Tuning a nanobody against formate dehydrogenase from Pseudoteredinibacter isoporae

A helical surface that mixes greasy side chains with amides and lysines poses an awkward chemical problem: a binder has to cover the nonpolar parts without stranding polar groups that were comfortable in water. That was the task here, with formate dehydrogenase from Pseudoteredinibacter isoporae as the target and a 125-residue nanobody as the binder. All structures and binding effects were computed, and none was measured.

The target, possibly just one domain of the enzyme: MNSQSLINMAKQIIANQAIADPREAADALVLHLKKFWAPQMRKELTEALEKNPDYSSDVLNHAIRDLQ

The starting nanobody: QVQLVETGGGLVQAGGSLRLSCAASGRLSELGYIAWFRQAPGTEREFVALIFWDGFPYYADSVKGRFVISRDNDKNMAYLQMNSLKSEDTAIYYCGASDPGGLGNPPDEDSIQYWGQGTQVTVSS

This is the structural model for those sequences.
């Protein structure tokens, strides 16, 4: 499983939503992840961002905190 | 049981456009996704694009900005609009579908539960 692909997918989802407020963008991302991503996918995303914080963002950091 | 049928393949000149369609028979889960993969001779099948039930797409870097995936949930259809085609886009294009929580994760091909037969796209220079 390629952890960079999960990060890239999450980033494309954020860009596709085009939500300017980072907290609102994070809430929308969490809703999508909880509905359409398996629990294993969400766990792997969190682990990948913790291992690679340079690839994260404010929106992603908020989202993975809310997934826990 | 879901069967997928691709249409729309063919021969096109470089710089041209082509639209692929994927018709699903049977009922896809609302929690699933539809994806396109492609395979050129002598290579592994590679991810092109996917779209979740809510309409959110994800693209491989090689096609982002040129290809547009969409879906019509009422008709059980997915489409791949391919623009600015290049010779390296020549391949057999496969439609695939899966539910979330399977054995793999998108964009890995192991996540795909149902495959179509494929449709040839040939881009001439």
């Amino acid at each position: 499983m390629n952890s960079q692909s999960l990060i890239n997918m999450a980033k494309q989802i954020i860009a596709n939503q085009a939500i300017a407020d980072p907290r609102e963008a994070a809430d929308a991302l969490v809703l999508h992840l909880k509905k359409f991503w398996a629990p294993q996918m969400r766990k792997e995303l969190t682990e990948a961002l913790e291992k690679n914080p340079d690839y994260s963002s404010d929106v992603l950091n908020h989202a993975i905190r809310d997934l826990q | 049981q879901v069967q997928l049928v691709e249409t729309g393949g063919g021969l096109v000149q470089a710089g041209g456009s082509l639209r692929l369609s994927c018709a699903a028979s049977g009922r896809l889960s609302e929690l699933g996704y539809i994806a396109w993969f492609r395979q050129a001779p002598g290579t592994e099948r590679e991810f092109v694009a996917l779209i979740f039930w809510d309409g959110f797409p994800y693209y491989a870097d090689s096609v982002k900005g040129r290809f547009v995936i969409s879906r019509d949930n009422d008709k059980n259809m997915a489409y791949l609009q391919m623009n600015s085609l290049k010779s390296e886009d020549t391949a057999i294009y496969y439609c695939g579908a899966s539910d979330p929580g399977g054995l793999g994760n998108p964009p890995d091909e192991d996540s795909i539960q149902y495959w179509g037969q494929g449709t040839q796209v040939t881009v001439s220079s």

Numbering runs sequentially along each chain and follows no antibody scheme. A script chose the swaps, always in the binder, and each trial was compared with the parent, meaning the best design up to that point. The starting nanobody could not be placed on the target with confidence.

Trial 1 made L50S and D54T in CDR2, after which the binder showed a predicted loss in affinity relative to the parent. One swap traded a hydrophobic side chain for a small hydroxyl, and the other removed a negative charge. Neither design docked convincingly, so there were no reliable contacts to explain the drop.

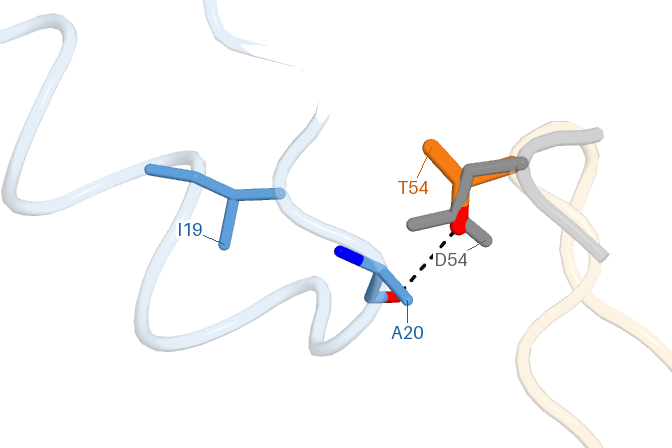
D54T near target I19 and A20, with the old binder laid onto the new pose; in the close-ups, old side chains are gray, new ones orange and target residues blue. Throughout, dashed lines are the polar contacts of just the one model drawn; only those that persist from model to model count as bonds in the text.

In trial 2, E30F and L31I within CDR1 were predicted to disfavor binding. An acid became an aromatic ring, and a leucine became its beta-branched isomer. The extra hydrophobic surface did not settle the binder on the target, and the cause of the loss stayed unclear.

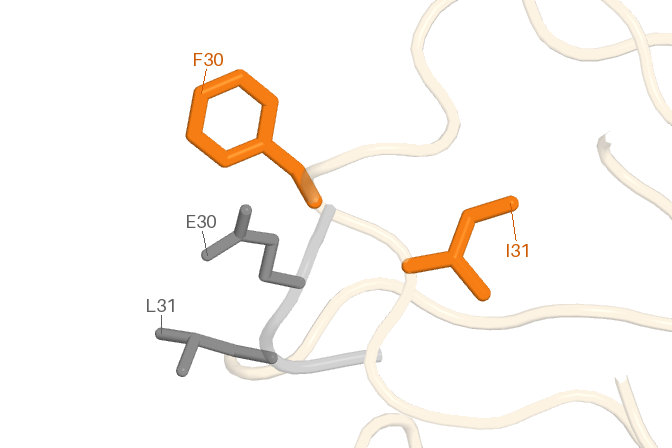
E30F and L31I with the old binder laid onto the new pose, and no target residue close enough to draw.

Trial 3, P57T with Y58L in CDR2, was a loss for modelled binding. This lifted proline's backbone constraint and replaced the neighboring aromatic with an aliphatic side chain. The placement was again too uncertain to interpret, and the starting sequence remained the parent.

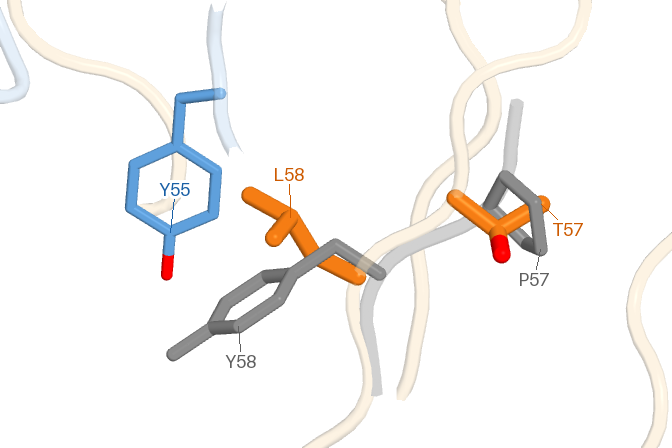
P57T and Y58L near target Y55, with the old binder laid onto the new pose.

Trial 4 put G104R and N105G into CDR3, and versus the parent it was predicted to bind better. There was now a credible complex. Binder R104 rested against target A38, while G105 grazed target M1 and M41. Arginine's long aliphatic stem can cover a small nonpolar residue, and moving the glycine along by one position may have let the loop bend more suitably. The two effects could not be separated, and both swaps were carried forward.

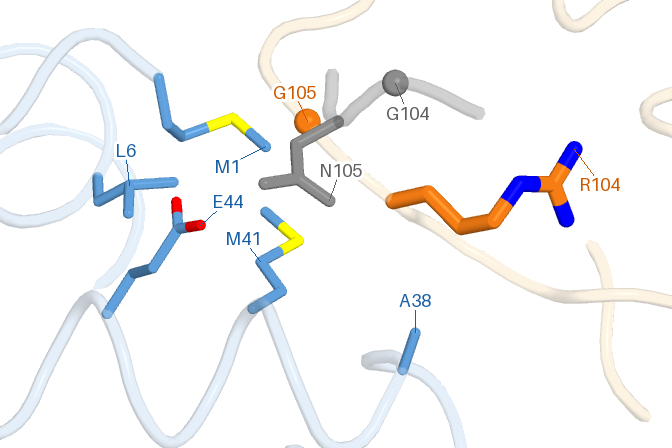
G104R and N105G beside target M1, L6, A38, M41 and E44.

Trial 5 combined P57T in CDR2 with G102K in CDR3, and the binder then showed a large predicted gain in affinity. Binder P57 had leaned on target N16 and hydrogen-bonded to it through the backbone. T57 kept the backbone bond and added a side-chain one, which suits a hydroxyl facing an amide. Binder G102 had brushed target F36, whereas K102 found no lasting partner.

The interface also shifted elsewhere. Binder F56 gained packing against target A28, while binder L103 lost its packing on target M9 and W37 and its backbone bond to target F36. Better polar pairing at N16 was a plausible contributor, but P57T was never tested alone and had been part of the losing pair in trial 3. Both swaps entered the parent.

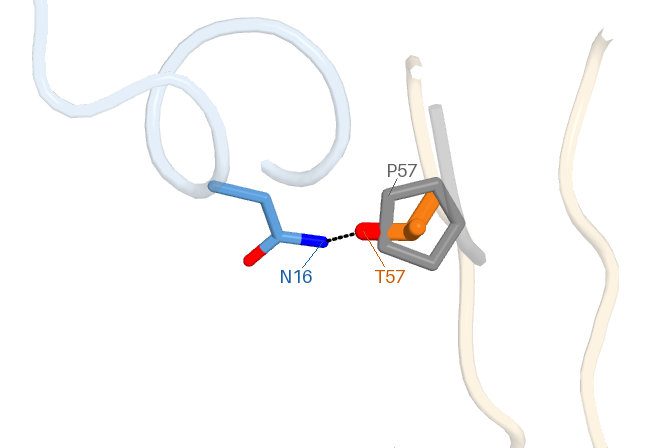
P57T next to target N16.

In trial 6, Y59L in CDR2 and R104H in CDR3 had a roughly neutral influence on predicted binding. Binder position 59 hydrogen-bonded to target Q12 through its backbone, which leucine could do as well as tyrosine. Binder R104 by now only skimmed target A38 and M41, and H104 lay against A38. Neither original side chain looked essential, but with no gain the parent stayed.

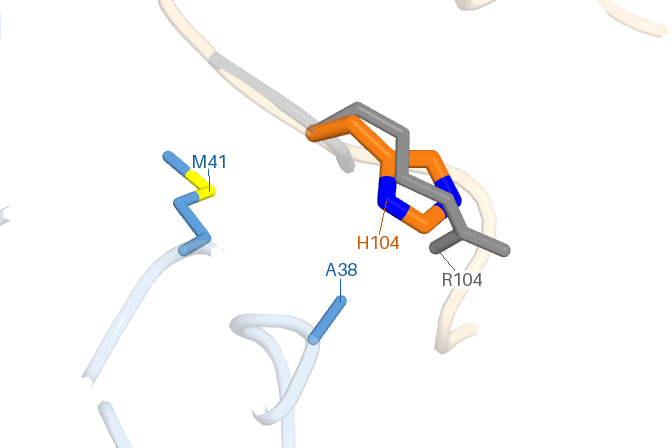
R104H beside target A38 and M41.

Trial 7, D54T with F56N in CDR2, was a large loss for predicted binding. In the parent, binder D54 hydrogen-bonded to target H32 and sat against target F36, while binder F56 nestled among target I13, Q17, A28 and H32. The variant no longer had a trustworthy pose. A small polar amide is a poor substitute for a phenyl ring in such a spot, and threonine lacks the carboxylate that had partnered the histidine. Either could have done the damage.

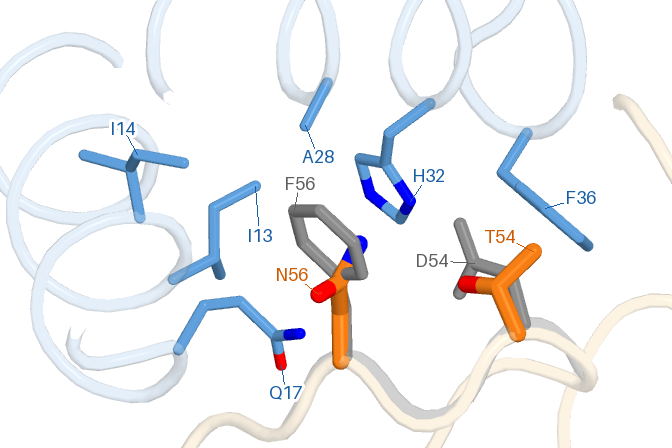
D54T and F56N laid onto the parent's pose, among target I13, I14, Q17, A28, H32 and F36.

Trial 8 made G32E in CDR1 and F56Y in CDR2, and versus the parent it was computed to bind far worse. The well-defined complex disappeared. Binder G32 had been just within reach of target F36, so glutamate may have brought bulk and charge too close to that ring. Tyrosine added only a hydroxyl to F56, but the space by target I13 and A28 may have offered it neither room nor a partner.

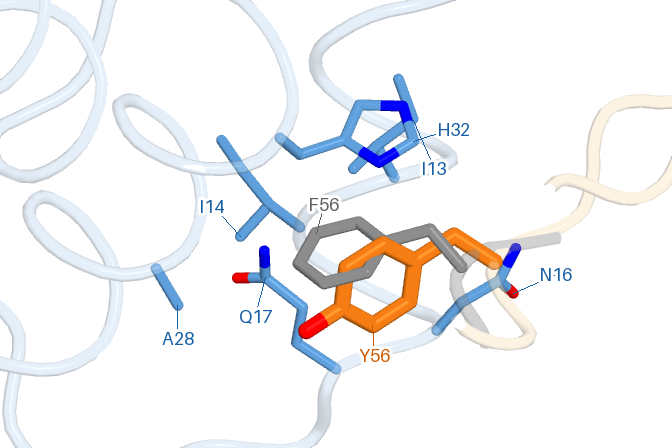
F56Y among target I13, I14, N16, Q17, A28 and H32.

After F56I and Y58L in CDR2, trial 9 showed a large loss in predicted affinity. This variant still docked, which made it informative. Binder I56 touched target I13, N16, Q17 and H32 but no longer reached A28. Binder Y58 had spread across target M9, Q12 and I13, and L58 kept only Q12. New packing of binder P106 on target M9 did not make up the difference. Hydrophobicity alone was apparently insufficient, and the reach and flat faces of the rings probably mattered.

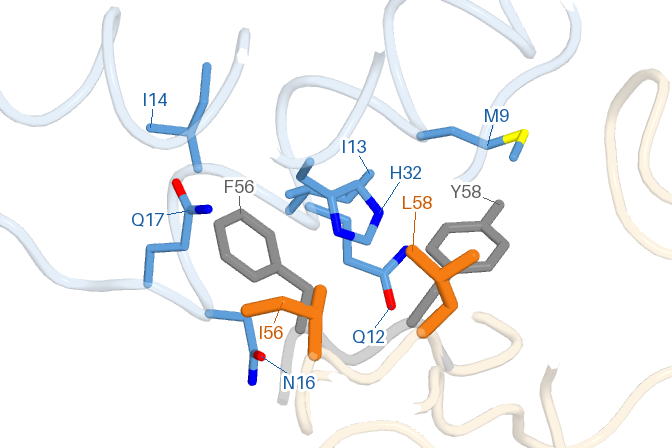
F56I and Y58L against target M9, Q12, I13, I14, N16, Q17 and H32.

In trial 10, G101Y and R104L within CDR3 left modelled binding about where it was. Binder G101 had lightly touched target K35, F36, W37 and A38, and Y101 packed properly on the last two. L104 made only glancing contact with target M1, A38 and M41, much like the arginine. Added packing here brought no net benefit, and position 104 again looked tolerant. Neither swap was kept.

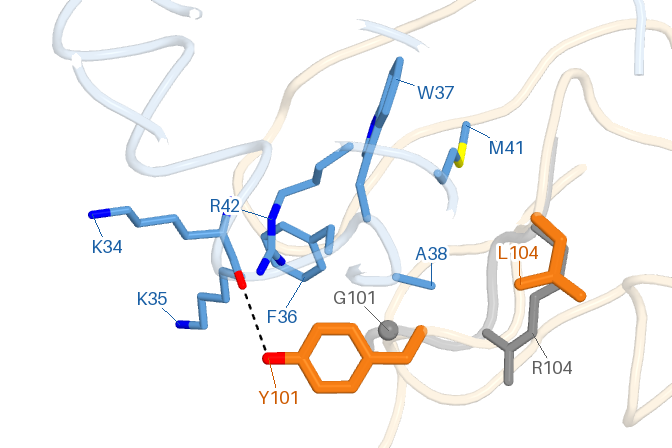
G101Y and R104L near target K34, K35, F36, W37, A38, M41 and R42.

Trial 11, F56Y in CDR2 with P100V in CDR3, was a heavy loss for predicted binding. The binder could no longer be placed reliably. Its P100 had hardly touched target K35, although the proline could have been shaping the loop. Tyrosine at 56 had now failed with two different companions, strengthening the suspicion that the parent's snug fit by target I13 and A28 could not take a hydroxyl.

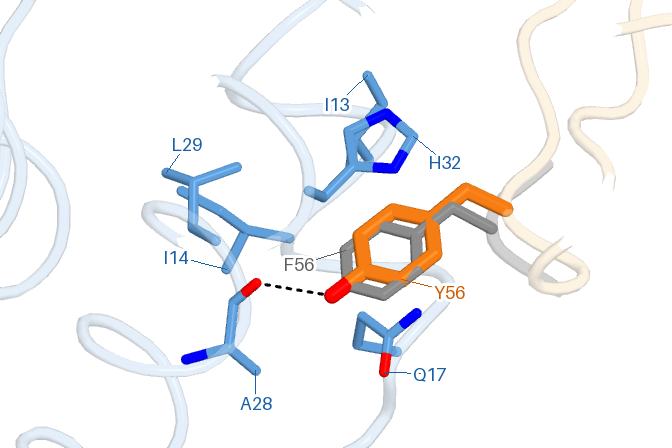
F56Y among target I13, I14, Q17, A28, L29 and H32.

Trial 12 made D54S and Y58F in CDR2, and versus the parent it was expected to bind far worse. No dependable pose remained. Serine is shorter than aspartate and uncharged, so it may have been unable to keep the bond to target H32. Phenylalanine preserved the ring that had covered target M9, Q12 and I13, which made position 54 the easier suspect, but a role for the tyrosine hydroxyl could not be excluded.

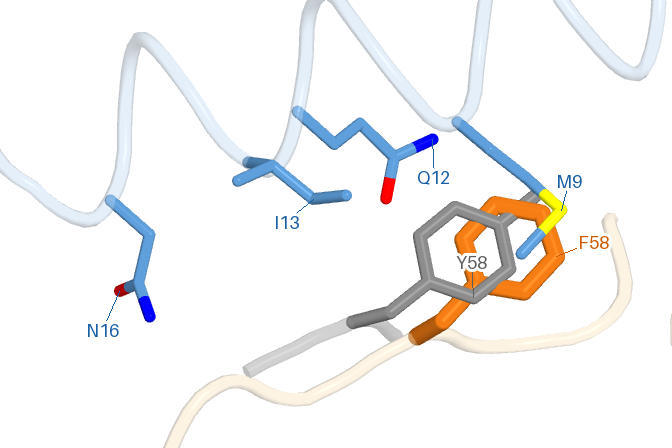
Y58F beside target M9, Q12, I13 and N16.

After Y58E in CDR2 and P100D in CDR3, trial 13 showed a steep predicted drop in affinity. Binder E58 still lay on target M9 and Q12 and even hydrogen-bonded to Q12, but it lost I13. D100 gave up the proline's faint contact with target K35, and binder F56 slipped off target A28.

There were gains too: binder K102 bonded to the backbone of target K35 and packed on target F36, and binder L103 recovered its backbone bond to F36. The new hydrogen bonds apparently could not repay the lost nonpolar coverage and the cost of bringing acids toward the interface.

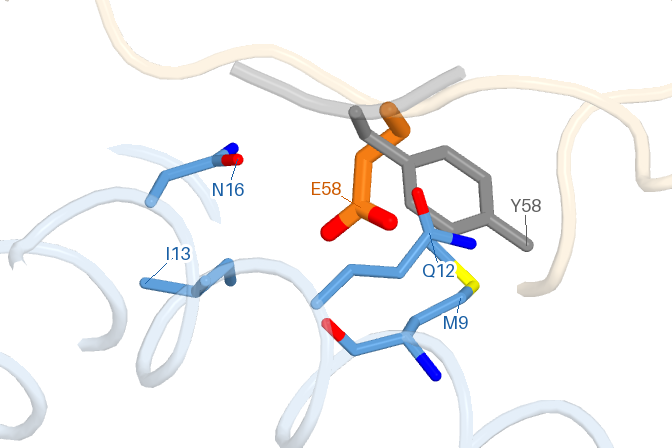
Y58E beside target M9, Q12, I13 and N16.

In trial 14, G32N in CDR1 and P106E in CDR3 were predicted to favor binding. Binder N32 only brushed target F36, as the glycine had. Binder P106 had rested on target S5, whereas E106 lay against target M9. Glutamate's methylenes can cover a methionine while its carboxylate stays in water, and removing proline may have relaxed the loop. The visible change was at 106, but neither swap was isolated. Both were carried forward.

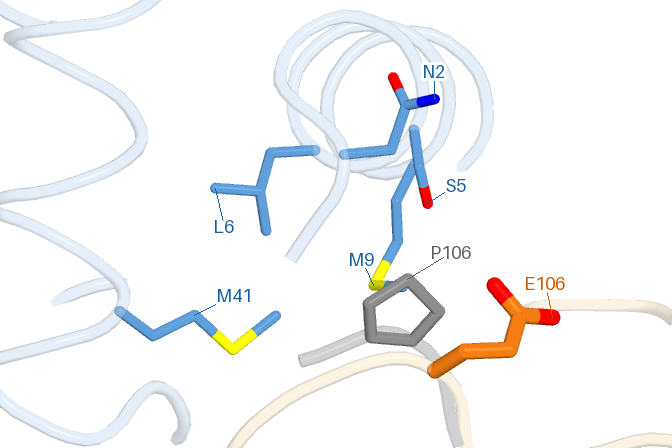
P106E near target N2, S5, L6, M9 and M41.

Trial 15, F56P in CDR2 with L103P in CDR3, was a severe loss for modelled binding. In this parent, binder L103 made backbone-to-backbone hydrogen bonds with target F36 and A38 and packed on target M41. Proline has no backbone NH to donate, and at 56 it could hardly fill the phenyl ring's place among target I13, Q17, A28 and H32. The variant did not dock convincingly, consistent with both loops losing their grip.

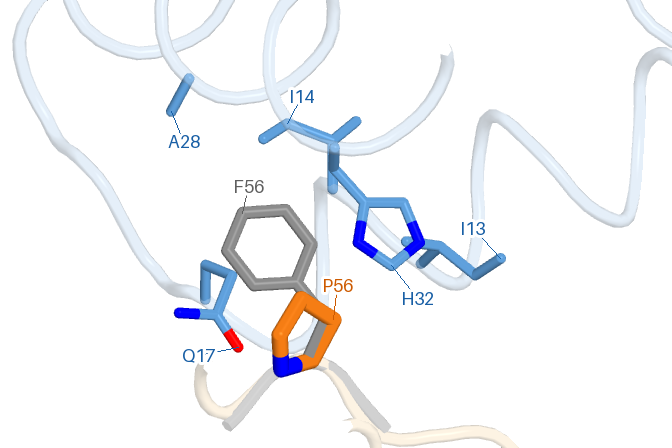
F56P laid onto the parent's pose, among target I13, I14, Q17, A28 and H32.

Trial 16 made D54G in CDR2 and G105S in CDR3, and versus the parent it was predicted to bind far worse. The pose became unreliable. Glycine removed the side chain that had engaged target H32 and F36. Binder G105 had passed close to target M1, M9 and M41, where serine might have crowded the methionines or restricted the turn.

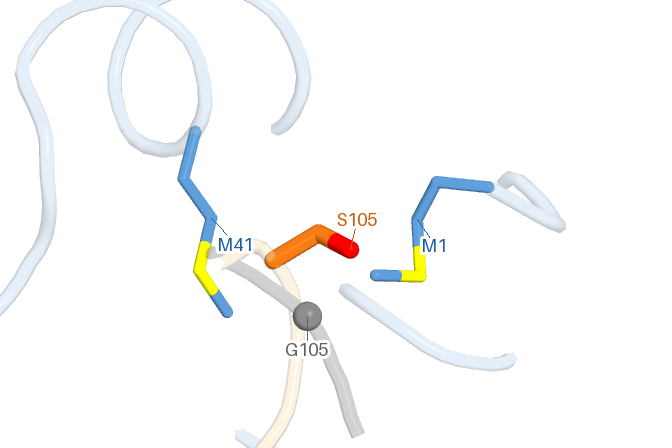
G105S laid onto the parent's pose, near target M1 and M41.

The best design overall came from trial 14 and carried G32N, P57T, G102K, G104R, N105G and P106E. It had a confidently modelled interface and was predicted to bind far better than the start.

Its sequence: QVQLVETGGGLVQAGGSLRLSCAASGRLSELNYIAWFRQAPGTEREFVALIFWDGFTYYADSVKGRFVISRDNDKNMAYLQMNSLKSEDTAIYYCGASDPGKLRGEPDEDSIQYWGQGTQVTVSS

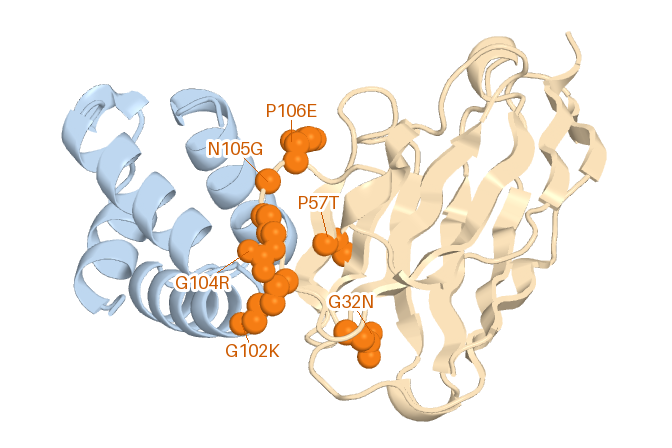
The whole final complex, with the target pale blue, the binder pale orange and side chains that differ from the start shown as orange spheres.

For this target, the predictions favored an aromatic CDR2 supported by well-placed hydrogen bonds. They pointed to phenylalanine at binder 56 against target I13, Q17, A28 and H32, tyrosine at 58 across target M9, Q12 and I13, and aspartate at 54 for target H32. Every variant altering one of these lost, though always alongside another swap. Binder T57 paired with target N16, and the backbone of binder 59 with target Q12. Binder F52 and W53 covered target F36, while L31 and framework K64 met target K35 and Q12, respectively.

In CDR3, the favored arrangement had leucine at 103 on target M41 with its backbone free to hydrogen-bond, glycine at 105, and glutamate at 106 along target M9. Binder K102 ended up bonded to the backbone of target K34 and K35, despite the nearby like charge of target R42. Binder positions 59, 101 and 104 seemed to accept other side chains. The predictions argued against shrinking the rings at 56 and 58 or making them more polar, removing the acid at 54, and putting proline where the backbone has hydrogen bonds to donate.